# Reshaping a nanobody against a PTS EIIA domain

The target is a PTS EIIA type-2 domain-containing protein from Bacteria candidate phyla, and the sequence used here may be just one of its domains.

Target sequence: MLMYIKDFLSKKAIEPKLKARTKEEVLEELTSLLEKTGKLRDKKEFLKVIEEREELGSTGIGYNVAIPHARSSGIKSLVGAIGISKKGIDFDALDKEPVHLFFILGAPKDAAGNYLKALATVSRFLRHRKYHQSLLEAETLENILEIVQKEAI

Starting nanobody (VHH): QVQLVESGGGSVQAGGSLRLSCAASGNIYGIFAVGWFRQAPGKEREGVAALLTLALETYYADSVKGRFTVSLDNAKNTVYLQMNSLKPEDTALYYCAASWDIDYDGLSDPDEYEYWGQGTQVTVSA

In silico complex, binder last:
């Protein structure tokens, strides 16, 4: 295991209770979480590229998970944010179910190798039964941070 | 728990085209990569094309670049391999394969793929 979630997720980018109610709102809220990390060069550019990626096919991959992602000139370095919607959001997911767990991932255009590794790491993390269930049950930022730290062990 | 079924194989003259389909069913959510492999008699199975389904990135073996195109239809849970300008050396049994977590180009190691179809024959005559 050469890459862990904690390598590109900071506690500044963790939201245990998303306020968004629509797909458009959640993409904006997640992008705002990334902005808190200081790793966004251009928020509007990144949001545009994220929306363009979603138009190619929803990143709501099933089992209440979505992984919005893009490489963009609006990102300084590999960065992620995690958000949880207790009510769930209609994200046009591939299994047609609401999405509760969101992990947004951004990278510079020239970071292809690390970007693919991060994307696989997120997918594996959110597919892992133990972490998936614990994240759904999490109530606080500290709950989520503990789960992320355990993934690294 | 994932089933893959290839179709679209057949016989064609050199220069012709075929479109292979790989229909996926079962617990398919979270599949990260779909690869096309081929095996000619007496040869090892080789990677032909791969699609990273979440990243939406495609990779091709040098021998097929510019002639083959992989694509995805999420509504039908089907990956296609469009094969144009076919040559006799493209004659092989073609397989689709799927993996949960490939973080590279997906062509070089069939052992990284957990699920495999039965294969569909492509025969290209001179």
């Amino acid at each position: 295991m050469l890459m862990y979630i904690k390598d590109f997720l900071s506690k500044k980018a963790i939201e245990p209770k998303l306020k968004a109610r629509t797909k458009e709102e959640v993409l904006e809220e997640l992008t705002s979480l990334l902005e808190k990390t200081g790793k966004l060069r251009d928020k509007k550019e990144f949001l545009k590229v994220i929306e363009e990626r979603e138009e190619l096919g929803s990143t709501g991959i099933g089992y209440n998970v979505a992984i919005p992602h893009a490489r963009s000139s609006g990102i300084k370095s590999l960065v992620g944010a995690i958000g949880i919607s207790k009510k769930g959001i209609d994200f046009d997911a591939l299994d047609k179910e609401p999405v509760h767990l969101f992990f947004i991932l951004g990278a510079p255009k020239d970071a292809a190798g690390n970007y693919l590794k991060a994307l696989a790491t997120v997918s594996r993390f959110l597919r892992h039964r133990k972490y998936h269930q614990s994240l759904l049950e999490a109530e606080t930022l500290e709950n989520i941070l503990e789960i992320v730290q355990k993934e690294a062990i | 728990q994932v089933q893959l079924v290839e179709s679209g194989g057949g016989s064609v003259q050199a220069g012709g085209s075929l479109r292979l389909s790989c229909a996926a069913s079962g617990n398919i959510y979270g599949i990260f990569a779909v690869g096309w492999f081929r095996q000619a008699p007496g040869k090892e199975r080789e990677g032909v094309a791969a699609l990273l389904t979440l990243a939406l990135e495609t990779y091709y073996a040098d021998s097929v670049k510019g002639r083959f195109t992989v694509s995805l239809d999420n509504a039908k849970n089907t990956v296609y391999l469009q094969m144009n300008s076919l040559k006799p050396e493209d004659t092989a049994l073609y397989y689709c394969a799927a993996s949960w977590d490939i973080d590279y180009d997906g062509l070089s190691d069939p052992d990284e793929y957990e699920y495999w179809g039965q294969g569909t024959q492509v025969t290209v005559s001179a």

On the target, the site includes a helical stretch from G113 to R127, helical R53 and L56, the strand residue H69, and loop residues such as T59, I67, L94 and D95. Numbering runs sequentially along each chain, without an antibody scheme.

Nothing here has been measured: the structures and all effects on binding are a model's predictions. Each step applies one or more swaps to the baseline, the leading design at that point, and is judged against it.

## Step 1: E57Y

With E57Y in CDR2, the modelled interaction gets stronger. The glutamate's salt bridge to target R71 goes, but the tyrosine rests against target L116, which the binder's Y104 now reaches too. Covering this nonpolar side chain seems to be worth more than the charge pair. Y57 joins the baseline.

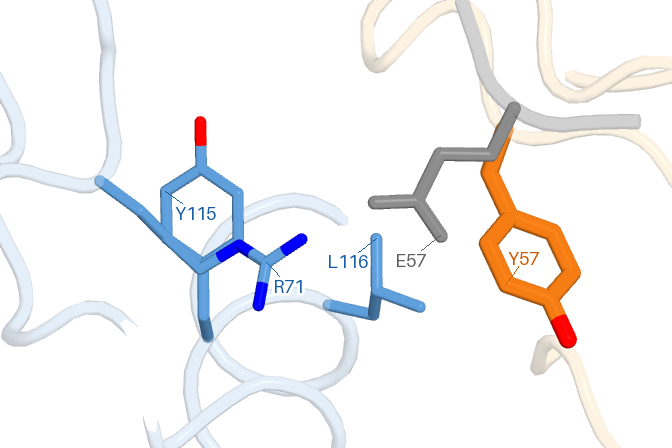
E57Y near target R71, Y115 and L116, with the old side chain in gray, the new one in orange and target residues in blue. Only one of the repeated predictions is pictured each time, with dashes for its possible hydrogen bonds; the discussion ignores those that don't recur across predictions.

## Step 2: L56R/S99A

Pairing L56R in CDR2 with S99A in CDR3 is predicted to be harmful. The arginine keeps the leucine's contacts with target R53 and L56, but brings a positive charge close to R53. Position 99 has no lasting contact either way. Repulsion is a plausible cause, though neither swap is tried alone.

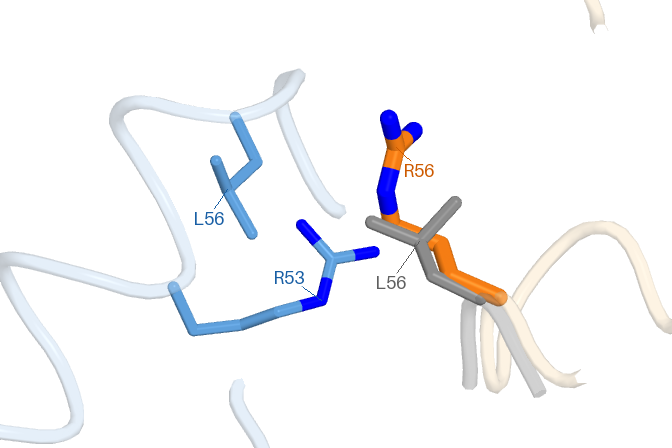
L56R beside the target's R53 and L56.

## Step 3: D103I

D103I, in CDR3, weakens the modelled interaction. The aspartate only grazes target A120, and the isoleucine finds no regular partner. Elsewhere, the binder's F32 shifts from target L119 and A120 to I61 and R127, and its L54 loses target I67. The cost may therefore be indirect.

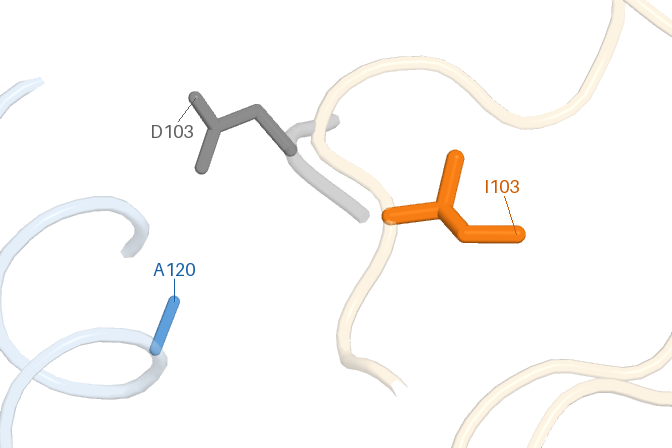
D103I with target A120.

## Step 4: F32L/Y57T

The modelled interaction gets much weaker with F32L in CDR1 and Y57T in CDR2. F32 lies across target L119, A120 and S123, whereas leucine reaches only S123. Threonine at 57 hardly meets target L116, and the binder's L54 loses target T59 and I67. Both smaller side chains cover less surface, so either could be responsible.

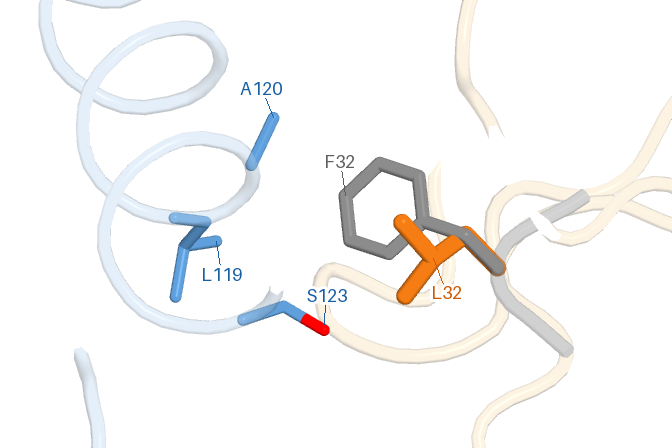
F32L next to target L119, A120 and S123.

## Step 5: F32D

F32D alone is predicted to be very harmful. Aspartate gives up the ring's contacts with target L119, A120 and S123 for a salt bridge to R127. The binder's G30 gains a backbone hydrogen bond to that arginine, while its W100 loses touch with it. The new polar bonds apparently cannot replace a ring against the helix.

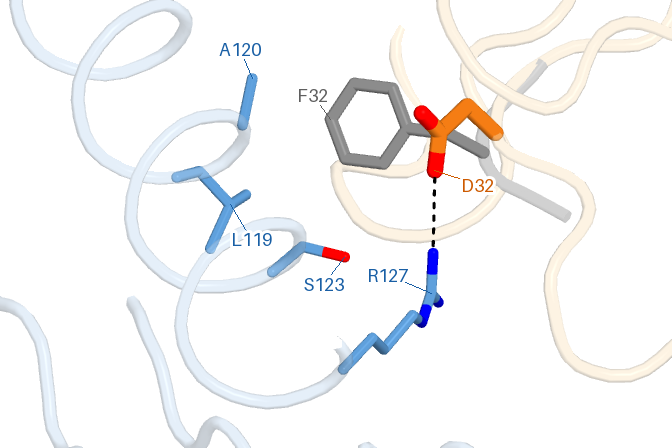
F32D with target L119, A120, S123 and R127.

## Step 6: L54M

Swapping in methionine with L54M, in CDR2, makes the modelled interaction weaker. L54 nestles among target T59, I67, H69 and L119, with backbone hydrogen bonds to R53 and H69. Methionine keeps most of this, trading T59 for I61. The pocket may favor compact, branched leucine over a longer, more flexible chain.

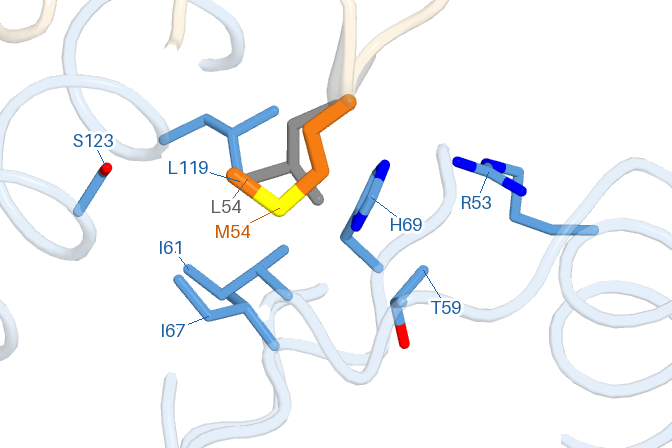
L54M among target R53, T59, I61, I67, H69 and L119.

## Step 7: Y29R

The CDR1 swap Y29R is predicted to be harmful. Tyrosine lies against target G62, L94 and D95, while arginine keeps only D95, and the binder's framework residue N74 also loses target L94. A new salt bridge from binder D103 to target R124 does not compensate. These loops seem to suit a broad ring, despite the acidic D95.

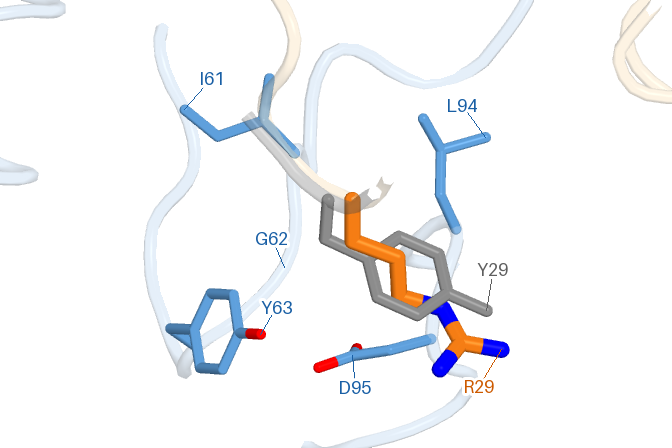
Y29R by target G62, Y63, L94 and D95.

## Step 8: T53V

T53V, in CDR2, is predicted to be harmless, with no clear gain either. Threonine just brushes target R53, and the similarly sized valine makes no persistent contact, so the hydroxyl probably contributes little. The baseline keeps T53.

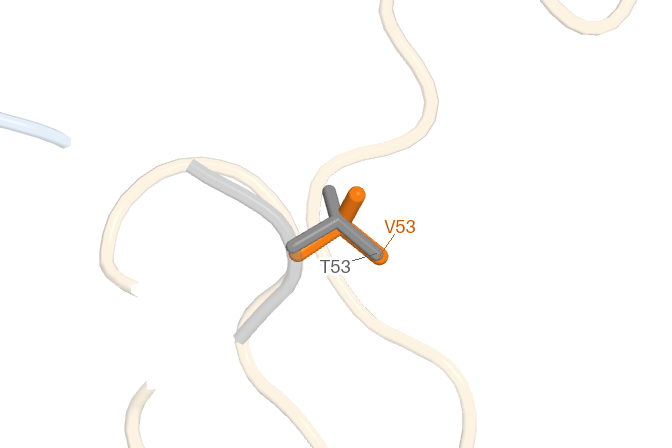
T53V, with no target residue close enough to draw.

## Step 9: Y29N/D101E

Together, Y29N and the CDR3 swap D101E give a weaker modelled interaction. Asparagine holds target L94 but loses G62 and D95, and binder N74 again leaves L94. Glutamate at 101 preserves the salt bridge to target R124. The missing ring is the likelier cause, although the pair cannot be separated.

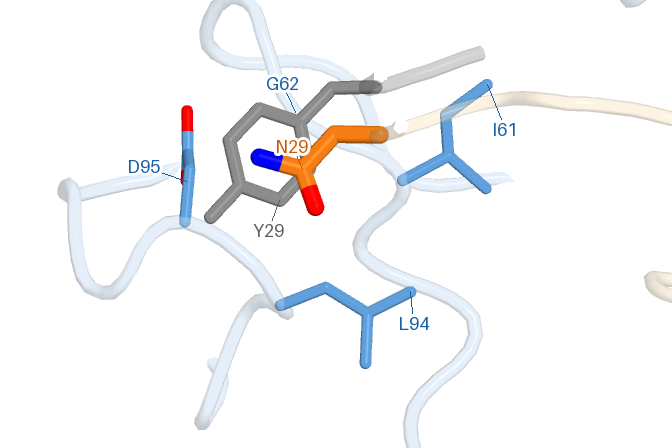
Y29N near target I61, G62, L94 and D95.

## Step 10: L56M/D101Y

The prediction for L56M/D101Y is harmful. Methionine touches target R53 and L56, just as leucine does. Tyrosine at 101 still meets target R124 but cannot form a salt bridge, a role that binder D103 picks up. The binder's N74 and Y104 also lose target L94 and L116, respectively, leaving no single clear cause.

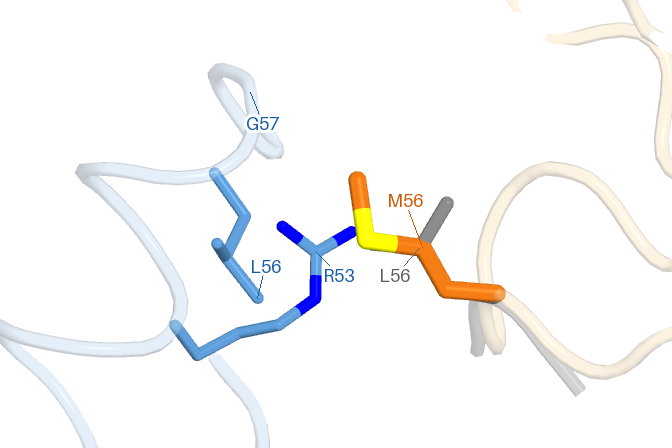
L56M alongside the target's R53, L56 and G57.

## Step 11: L54H

With L54H, the modelled interaction is far weaker. The nanobody can no longer be placed reliably on the target, so there are no new contacts to interpret. A rigid, polar ring probably fits poorly in the largely nonpolar pocket that leucine fills.

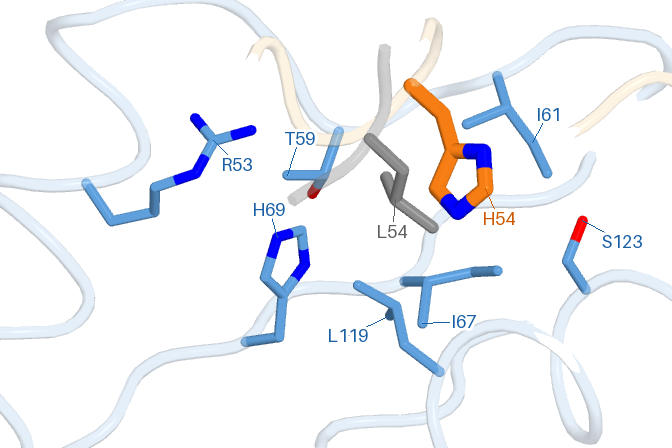
L54H with target T59, I67, H69 and L119.

## Step 12: Y29R/L54R

Combining Y29R with L54R is predicted to be very harmful, and the binding pose is again uncertain. Y29R alone has a milder cost, which suggests that L54R adds to it. A long, charged side chain would be awkward between target I67 and L119.

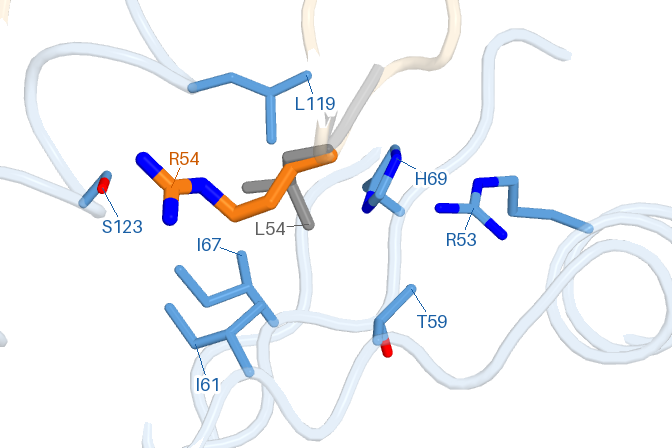
L54R, laid onto the earlier design's pose, near target R53, I67, H69 and L119.

## Step 13: F32Y/D105E

F32Y, together with D105E in CDR3, is predicted to be helpful. Tyrosine stays against target A120 and S123, loses L119, and adds a hydrogen bond to the backbone of A120. Position 105 goes from no stable contact to a faint one with target K117. The hydrogen bond is an appealing explanation, but the gain belongs to the pair, and both swaps enter the baseline.

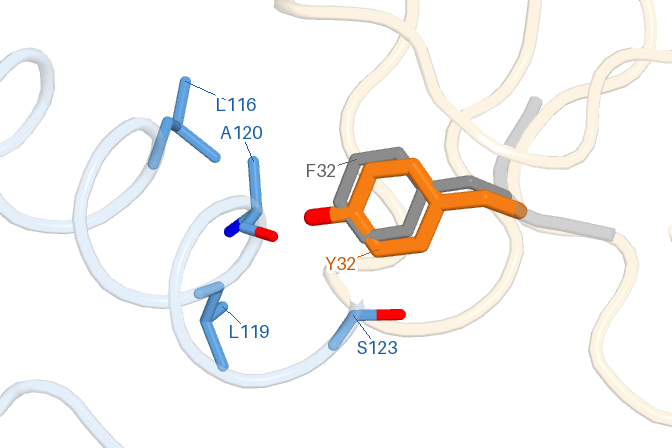
F32Y against target L116, L119, A120 and S123.

## Step 14: A33G

The modelled interaction gets stronger with A33G in CDR1. Neither residue makes sustained contact with the target, so contacts do not explain the gain. Removing the methyl group might help the neighboring Y32 settle, but that is a guess. G33 is carried forward.

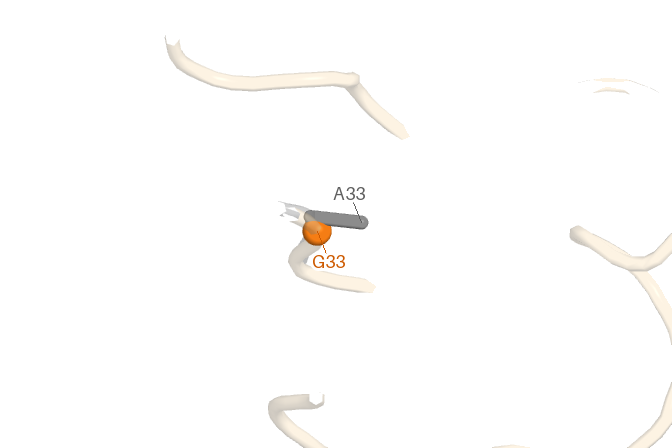
A33G, with no target residue within drawing range.

## Step 15: W100E

W100E, in CDR3, leaves the modelled interaction much weaker. Tryptophan leans on target R127, whereas glutamate makes a backbone hydrogen bond to it and no salt bridge. The binder's Y32 also loses its hydrogen bond to target A120 and its contact with S123. The large ring may both cover the arginine and support Y32.

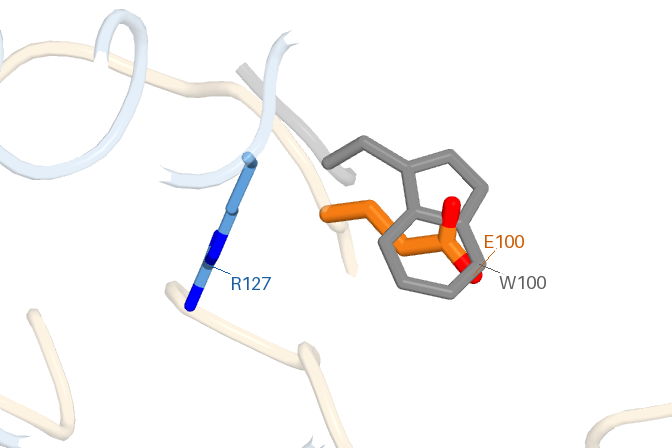
W100E beside target R127.

## Step 16: Y32F/Y104E

Y32F, paired with Y104E in CDR3, is predicted to be strongly harmful. Phenylalanine regains target L119 but cannot hydrogen bond to A120. Glutamate at 104 keeps target L116 yet loses K117, despite their opposite charges. Earlier baselines manage with F32, so the missing ring at 104 may matter, though neither swap is isolated.

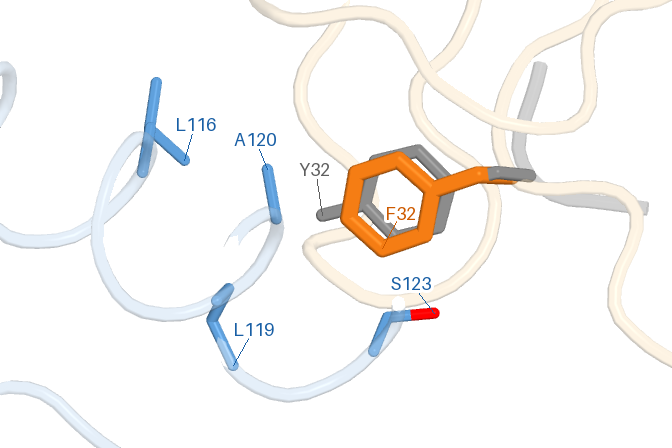
Y32F by target L116, L119, A120 and S123.

## Step 17: Y57W/Y104F

Y57W/Y104F leaves the modelled interaction about the same. Tryptophan still covers target L116, and phenylalanine keeps L116 and K117 while adding G113. Aromatic surface seems to matter more here than the exact ring. The baseline retains both tyrosines.

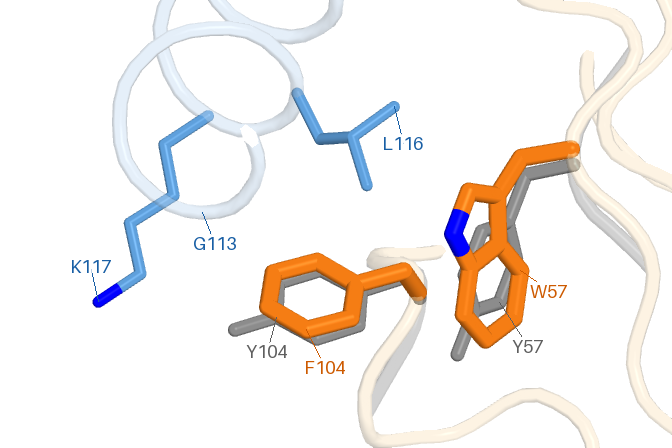
Y104F and Y57W around target G113, L116 and K117.

## The final design

The best design is the baseline from step 14, carrying F32Y/A33G/E57Y/D105E. Its modelled interaction is far stronger than the starting nanobody's, and its interface is predicted with confidence.

Final nanobody: QVQLVESGGGSVQAGGSLRLSCAASGNIYGIYGVGWFRQAPGKEREGVAALLTLALYTYYADSVKGRFTVSLDNAKNTVYLQMNSLKPEDTALYYCAASWDIDYEGLSDPDEYEYWGQGTQVTVSA

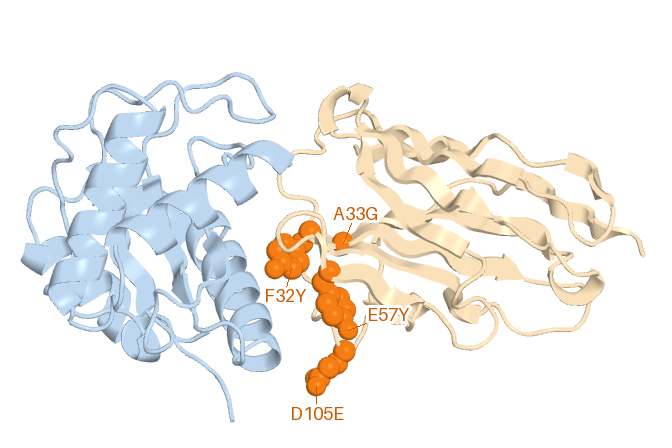
The whole final complex, with the target in pale blue, the binder in pale orange and side chains that differ from the start as orange spheres.

## What this target wants from a binder

The predictions favor leucine at binder position 54, in the pocket formed by target T59, I67, H69 and L119, with backbone hydrogen bonds to R53 and H69. Even methionine does less well there.

Around that anchor, they favor aromatic side chains. The binder's Y29 covers target L94 and D95, helped by framework N74, and hydrogen bonds to the L94 backbone. Its Y32 lies on target A120 and S123, and its W100 on R127. Binder positions 57 and 104 share target L116 and tolerate other rings when swapped together.

The favored design also keeps binder L56 against target R53 and L56, pairs D101 with target R124, and retains D103 and G33 despite their having little direct contact.

The main things to avoid are polar or charged side chains at 54, smaller or charged replacements for the interface rings, and probably a positive charge beside target R53. Although the target's helix is rich in basic residues, every design that trades a ring facing it for an acid is predicted to bind much more weakly.